# Side-chain swaps in a minibinder against a DUF1440 protein

The target is a DUF1440 domain-containing protein from Actinomycetota, possibly a single domain of it.

Target sequence: MSRSRTTPLGAVIKGLVAGAIGTAVMTAYQLAVANAMGSGPSNVPGEVGKRVLEGVFQREVSDEQVEQLTNPVHVIYGVSWGPLYGIVQSSLSRGSGRHGLAFGTAVWGASLVQLPAMKLAPPVWEMSPSSIALDLSYHLVYGIGVAAAYAAIDR

Starting binder sequence: NDDDEEKKEEHRSILFTTYANQFQELTDFPQSKKDEGLDDDEILIKGLAKAVKLHQDLFFLVVSQN

This is the structural model for those sequences.
């Protein structure tokens, strides 16, 4: 009986599934908050998709296509972090809420760099404290969802 | 003409190797640090920092291809 760790492929697969579940949980939370506040959904994911399609695939993207891209790109972005969580978590003890909170905070921090660098969001220092807290809460919910799902899969 | 194509091919090869190395480091990192006796929480935080760097490098590579 040897000590074994999850293979990188196994961690990637479990992470993809966990990432999808965490994204779904975060999306449900975002929709509930938007409904309570009377706000519409963001087009930021669609703007990211536009830049990818125009820059990588040399494809024109209309304003209507930006709207259509928002949901798929949101899902792809949220799922893309899952494999990275799985790889890191795979050699560690089953994740606690601390692991989910740490992961969500890290993803949140990355988004604070990625979106302003594309000029799709204001820098964090131009955001109100309430907007910052809300955005962080979305990512903390995401991180906990990913960690819980991964722990359940990794049984 | 051939010099330009060769330089583009070399650049792509360097980028591929760089990202493959970062991915390999991320894969090896958690168990290596457990073997050194680091706590799981410390390993998680440092591993997530590596994961963020890898994700951001790939993100900016993809969106900067104009």

All structures and binding effects described here are computed predictions, and none has been measured.

## The C-terminal end of helix 2

Binder Gln56 rests against target Ala110 and Gln114. What does p.Gln56Thr do?

The swap is predicted to be neutral, so the starting design remains the parent sequence, the best so far and the basis for the next variant. Threonine trades the packing for a hydrogen bond to target Gln114, which may compensate.

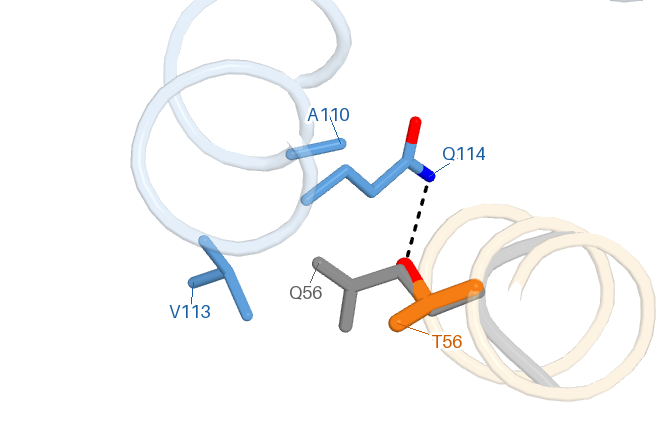
Close-up of p.Gln56Thr, with the old side chain in gray, the new one in orange, and target Ala110, Val113 and Gln114 in blue. The close-ups each come from a single predicted structure, whose polar contacts are dashed; the discussion ignores those that don't recur across predictions.

Near the binder's end, Gln65 touches target Val56. How does p.Gln65Phe compare?

Predicted affinity is about the same, and the swap is not kept. The ring lies against target Gly55 and Val56, but the added contact brings no evident advantage.

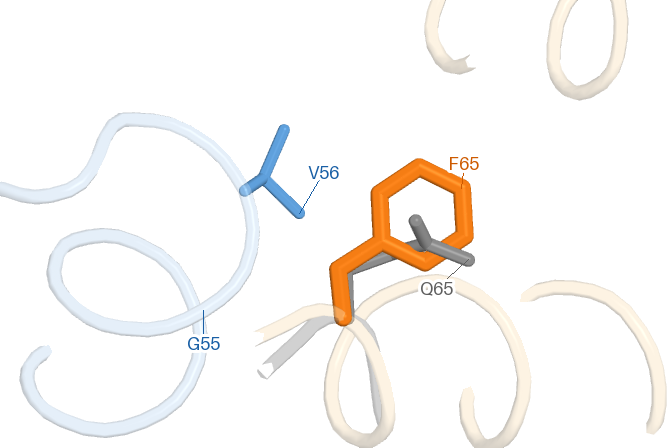
The p.Gln65Phe swap beside target Gly55 and Val56.

Binder His55 sits against target Tyr77, Trp81 and Leu84 and hydrogen-bonds to Ser80 and Gln114. What follows from p.His55Ser?

This variant is a better predicted binder and becomes the parent sequence. Serine retains only the Trp81 contact and the Gln114 bond. Elsewhere, binder Arg12 gains hydrogen bonds to target Gln58 and the Val56 backbone, and binder Phe23 reaches target Leu84. A smaller residue may let helix 1 settle closer, although helix 2 sheds some contacts.

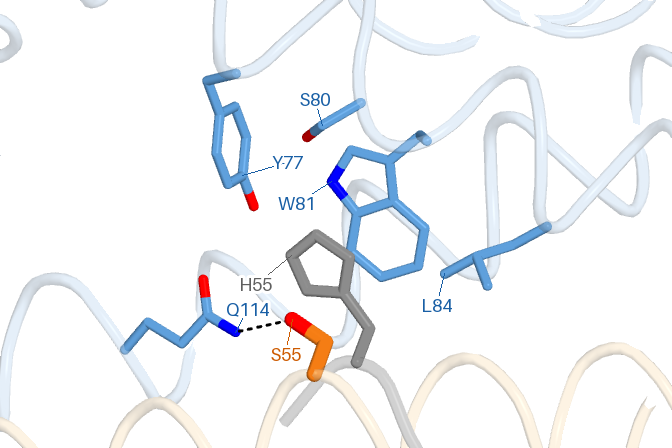
The p.His55Ser swap among target Tyr77, Ser80, Trp81, Leu84 and Gln114.

## The start and middle of helix 2

Binder Asp41 forms a salt bridge with target Arg98. What is the effect of p.Asp41Pro?

Predicted affinity falls sharply, and the binder cannot be placed reliably on the target. Proline has neither a negative charge nor a backbone amide hydrogen, so the lost charge pair or a disturbed helix could be responsible.

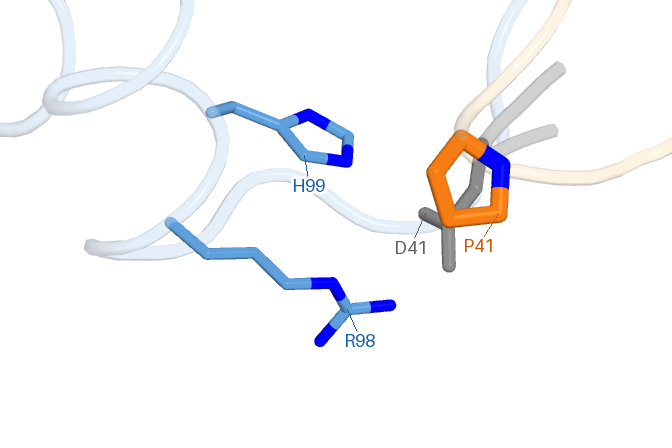
The p.Asp41Pro swap laid onto the parent's pose, with target Arg98 and His99.

Binder Asp40 touches target Leu92 and hydrogen-bonds to the side chain and backbone of Ser93, while binder Leu54 grazes target Leu84. How does p.Asp40Leu/p.Leu54Met fare?

The pair is predicted to be strongly deleterious, leaving no trustworthy model of the complex. Leucine's side chain cannot replace the bonds to Ser93, a plausible cause, though the methionine may contribute.

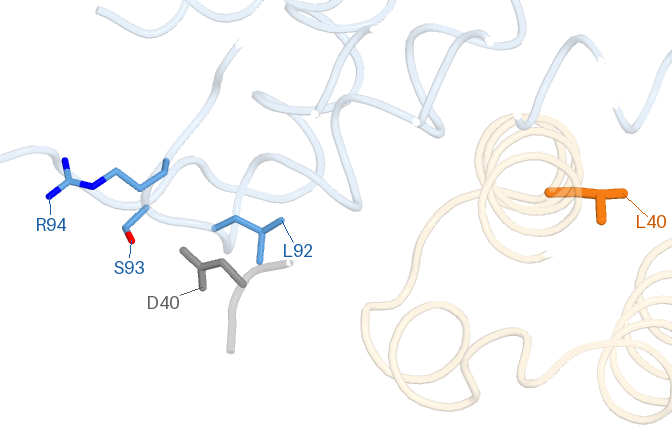
The p.Asp40Leu swap laid onto the parent's pose, with target Leu92, Ser93 and Arg94.

What if binder Leu54, at the edge of target Leu84, changes alone through p.Leu54Phe?

The swap is expected to reduce affinity. Phenylalanine does pack against Leu84, but binder Lys8 loses target Gln58, and binder Arg12 loses its bonds to target Val56 and Gln58. The ring may shift the binder, gaining local contact at the expense of helix 1.

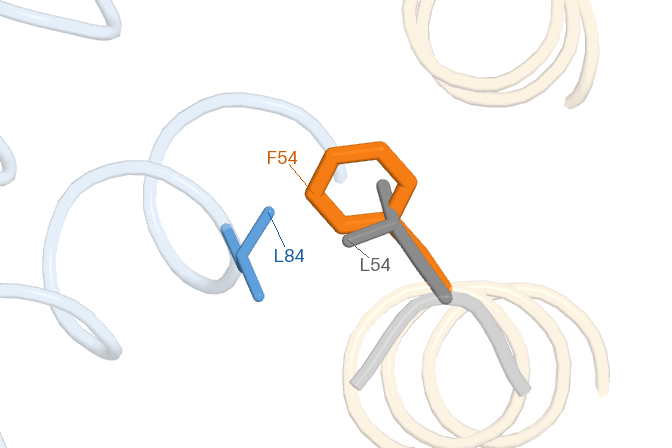
The p.Leu54Phe swap next to target Leu84.

## Helix 1 and the flank of helix 2

Binder Lys8 leans on target Gln58. Does p.Lys8Arg make a difference?

It is predicted to be neutral. Arginine touches the same residue, so one long, positive side chain seems to stand in for the other.

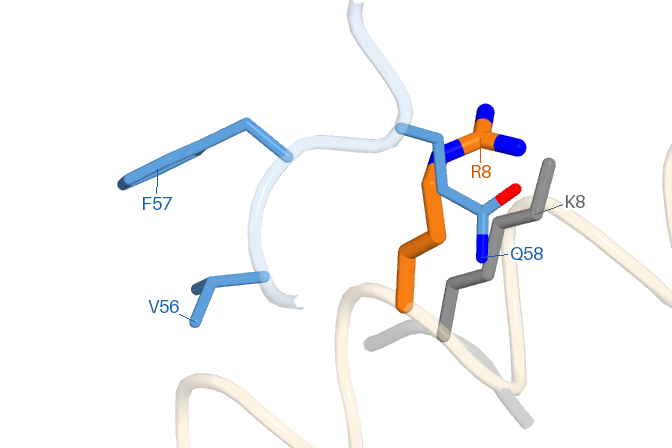
The p.Lys8Arg swap near target Val56, Phe57 and Gln58.

Binder Leu26 nestles against target Leu84, Ile87 and Val88. What happens with p.Leu26Ala?

The variant is a poorer predicted binder. Alanine only brushes Leu84 and Ile87 and no longer reaches Val88. It probably leaves this hydrophobic patch underfilled, despite new contacts from binder Pro30 and Gln31.

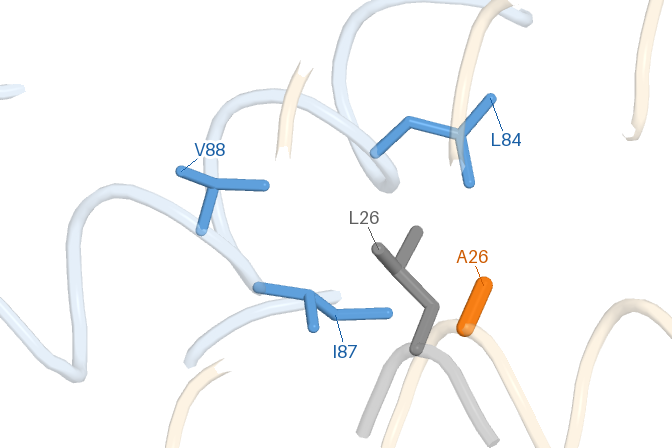
The p.Leu26Ala swap facing target Leu84, Ile87 and Val88.

Binder Lys53 makes no lasting contact with the target. What comes of p.Lys53Val?

Predicted affinity falls. Valine has no regular partner either, while the hydrogen bond from binder Gln56 moves from target Gln114 to the Ala110 backbone. The contacts offer no clear explanation, but beta-branched valine favors helices less than lysine and may unsettle helix 2.

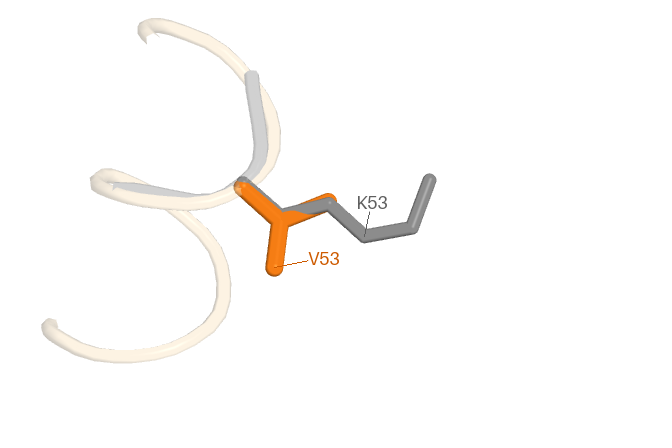
The p.Lys53Val swap, with no target residue close enough to draw.

## Along the contact face of helix 2

Binder Asp40 engages target Leu92 and Ser93, and binder Asp41 pairs with target Arg98. Where does p.Asp40Thr/p.Asp41Tyr leave the design?

It is expected to reduce affinity greatly, and no dependable binding arrangement emerges. The swaps cannot be separated, but the result again suggests that this polar site favors the aspartates.

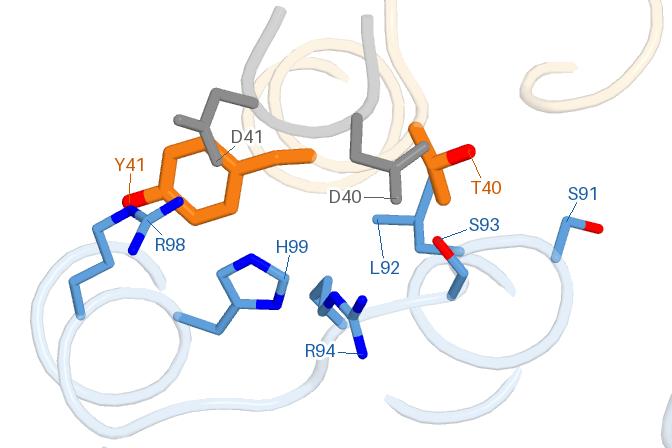
The p.Asp40Thr/p.Asp41Tyr variant laid onto the parent's pose, with target Leu92, Ser93, Arg98 and His99.

Binder Leu48 lies on target Ala102 and Phe103, and binder Asn66 hydrogen-bonds to the backbone of target Arg51 and Gly55. What does p.Leu48Trp/p.Asn66Arg bring?

This is a far poorer predicted binder, whose position on the target is uncertain. Tryptophan may be too bulky for the site, or arginine may disrupt the terminal hydrogen bonds.

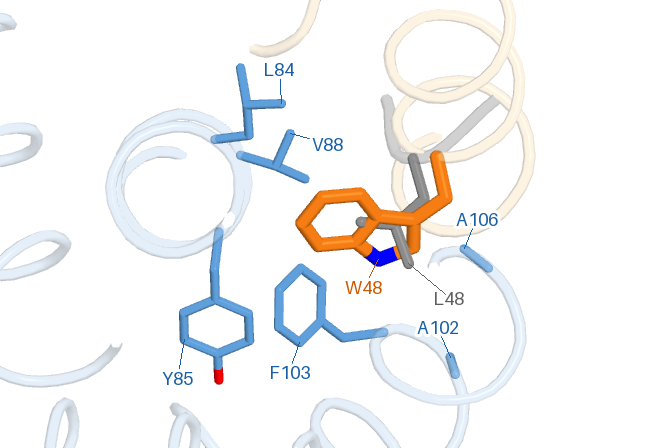
The p.Leu48Trp swap among target Leu84, Tyr85, Val88, Ala102, Phe103 and Ala106.

With binder Leu48 still on target Ala102 and Phe103, binder Gln56 contacts target Ala110, Val113 and Gln114, hydrogen-bonding to the last. How does p.Leu48Tyr/p.Gln56His perform?

The combination is predicted to be deleterious. Tyrosine adds target Tyr85, Val88 and Ala106, while histidine keeps the glutamine's packing but bonds to the Ala110 backbone instead. Binder Leu26 and Pro30 lose target Val88, and binder Val52 loses target Trp81. The tyrosine may crowd out its neighbors, although histidine could share responsibility.

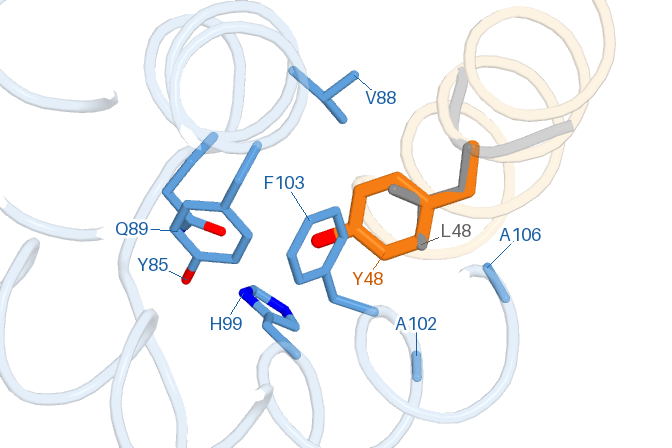
The p.Leu48Tyr swap with target Tyr85, Val88, Ala102, Phe103 and Ala106.

## Around target Val56 and Gln114

Binder Lys8 reaches across to target Gln58. What is the result of p.Lys8Gly?

Predicted affinity hardly moves, though glycine makes only marginal contact with Gln58. Together with the arginine variant, this suggests that the side chain here contributes little.

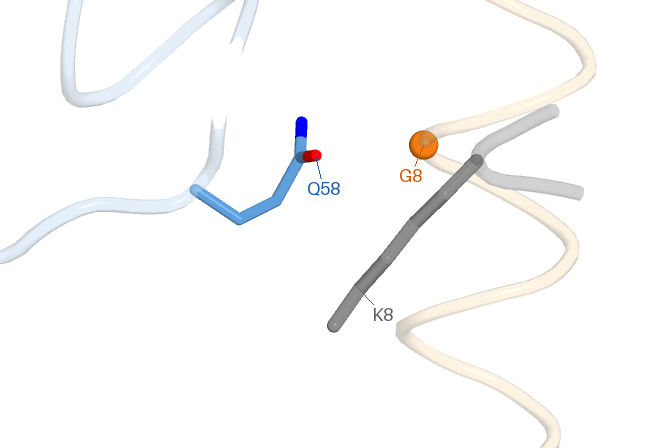
The p.Lys8Gly swap opposite target Gln58.

Binder Phe59 fits against target Gln114, Ala117 and Met118. How does the design respond to p.Phe59Tyr?

The swap is expected to reduce affinity. Tyrosine exchanges target Ala117 for Tyr77, and binder Arg12 loses its bond to the target Val56 backbone. The added hydroxyl finds no hydrogen-bond partner on the target, so it may be costly to bury in these largely nonpolar surroundings.

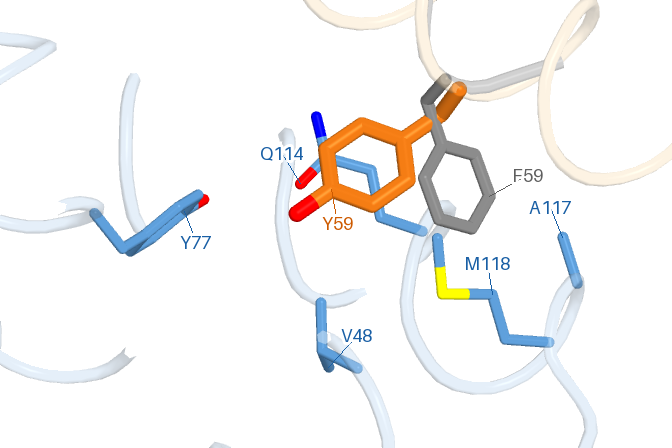
The p.Phe59Tyr swap amid target Val48, Tyr77, Gln114, Ala117 and Met118.

In the current parent sequence, binder Gln65 touches target Gly55. What does p.Gln65Phe do in this setting?

It is predicted to be strongly beneficial and joins p.His55Ser in the parent sequence. The ring covers target Gly55 and Val56, binder Phe59 moves from target Ala117 to Tyr77, and binder Val62 gains target Met118. The ring had the same partners in the earlier, neutral variant, so those alone cannot explain the gain. Binder Ser55 may allow a seating in which the added hydrophobic surface pays off.

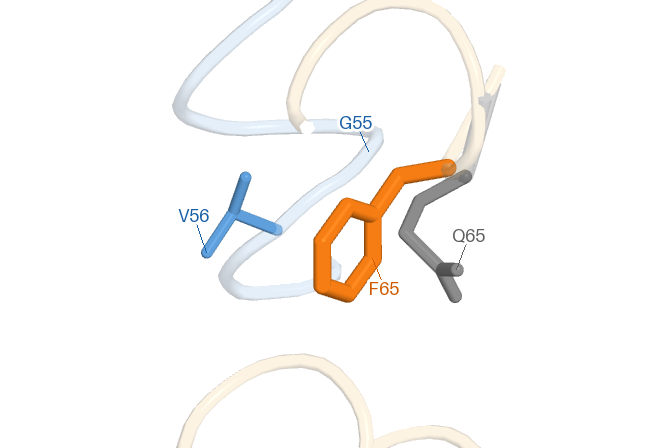
The p.Gln65Phe swap alongside target Gly55 and Val56.

Binder Leu15 contacts target Val56, while binder Ser55 touches target Trp81 and hydrogen-bonds to Gln114. What about p.Leu15Ile/p.Ser55Thr?

Predicted affinity falls. Isoleucine keeps Val56 and threonine keeps Trp81, but the Gln114 bond disappears and binder Val62 loses target Met118. Threonine's extra methyl may hinder a close fit, though an effect of isoleucine cannot be excluded.

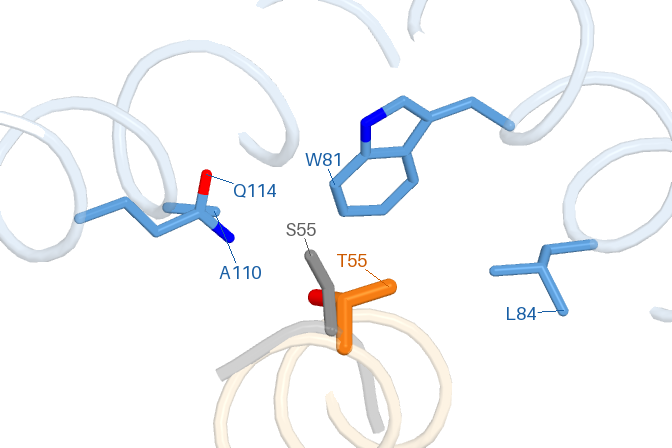
The p.Ser55Thr swap with target Trp81, Leu84, Ala110 and Gln114.

## The packing faces of both helices

Binder Arg12 rests on target Val56 and hydrogen-bonds to its backbone and to Gln58, while binder Leu48 meets target Ala102 and Phe103. How does p.Arg12Val/p.Leu48Ile turn out?

The pair is expected to enhance affinity, and both swaps enter the parent sequence. Isoleucine keeps leucine's partners. Valine gives up the hydrogen bonds and settles on target Phe57, as does binder Lys8, while binder Asp4 and Lys7 reach target Gln58. A compact hydrophobic residue may let the start of helix 1 lie closer.

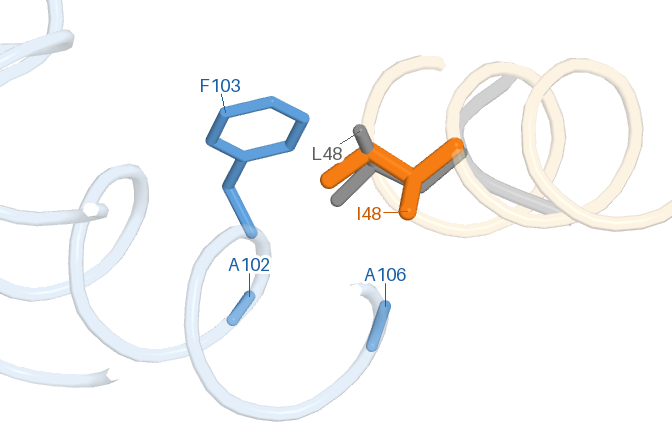
The p.Leu48Ile swap against target Ala102, Phe103 and Ala106.

Binder Ile48 now sits on target Ala102 and Phe103. What happens when p.Ile48Leu restores leucine?

The reversal is predicted to be neutral, so isoleucine stays. Leucine adds target Ala106, and binder Asp41 loses its bond to target His99. Because the isomers appear interchangeable, p.Arg12Val probably accounts for the preceding gain.

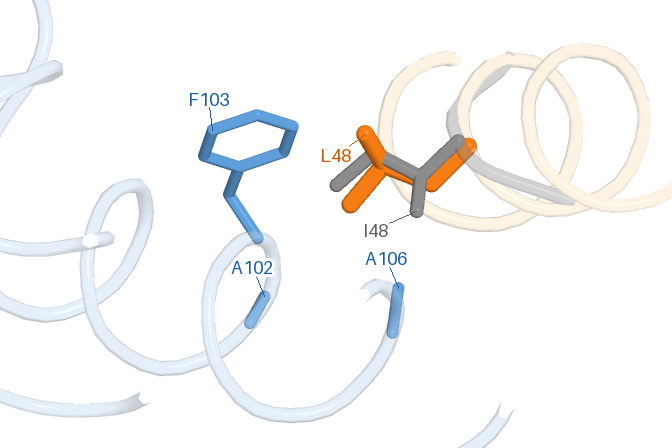
The p.Ile48Leu swap beside target Ala102, Phe103 and Ala106.

Binder Leu26 covers target Leu84, Ile87 and Val88, and binder Ala51 also touches Leu84. What is the effect of p.Leu26Tyr/p.Ala51Ser?

The variant is a poorer predicted binder. Tyrosine keeps leucine's partners and bonds to the Leu84 backbone, and serine adds target Trp81. However, binder Phe23, Asp41 and Val52 lose target Val12, His99 and Trp81, respectively. Added bulk or polarity may disturb this hydrophobic region, but neither swap is tested alone.

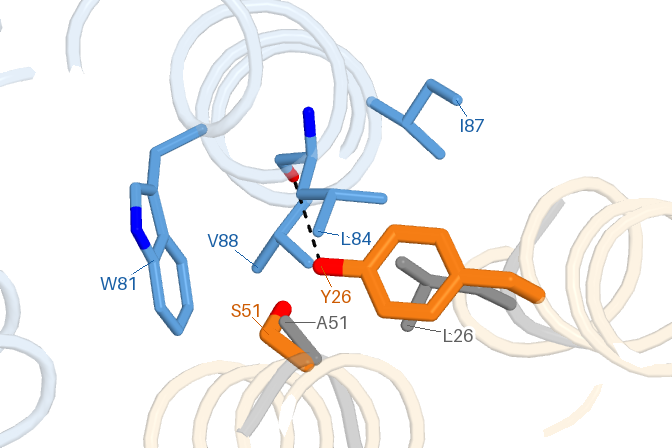
The p.Leu26Tyr/p.Ala51Ser variant with target Trp81, Leu84, Ile87 and Val88.

## The whole interface

The best design overall carries p.Arg12Val/p.Leu48Ile/p.His55Ser/p.Gln65Phe. It is a far better predicted binder than the start, and its interface is modelled with confidence.

Final binder sequence: NDDDEEKKEEHVSILFTTYANQFQELTDFPQSKKDEGLDDDEILIKGIAKAVKLSQDLFFLVVSFN

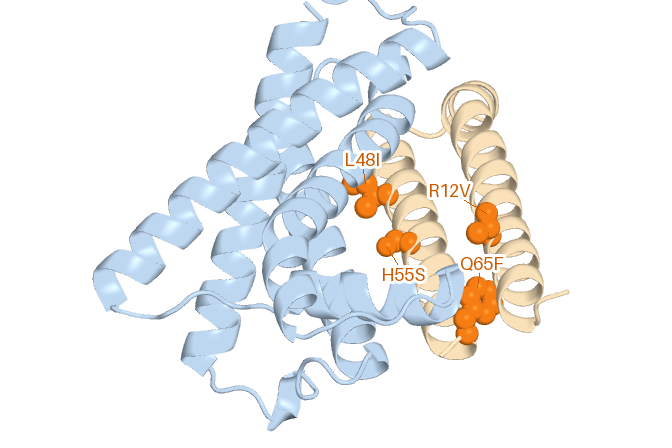
The final complex, with the target in pale blue, the binder in pale orange, and side chains that differ from the start as orange spheres.

The predictions favor a closely fitted hydrophobic face with polar anchors. At its center, binder Leu26 covers target Leu84, Ile87 and Val88, and leucine or isoleucine at binder position 48 meets target Ala102 and Phe103. Small, polar Ser55 on the binder suits target Trp81 and Gln114, while binder Phe59 suits the surface around target Met118.

At one end, the predictions favor keeping binder Asp40 and Asp41 for target Ser93 and Arg98. At the other, they favor binder Val12 against target Phe57 and, with binder Ser55 present, Phe65 over target Gly55 and Val56. Binder position 8 appears tolerant.

On the binder, the predictions argue against replacing the anchoring aspartates, trimming Leu26 to alanine, or placing valine at 53, phenylalanine at 54 or tyrosine at 59. Large aromatics at 26 or 48 and threonine at 55 also look unfavorable, although that evidence comes from paired swaps. Extra contacts at one position are a poor guide to predicted affinity when the rest of the interface must shift to make room.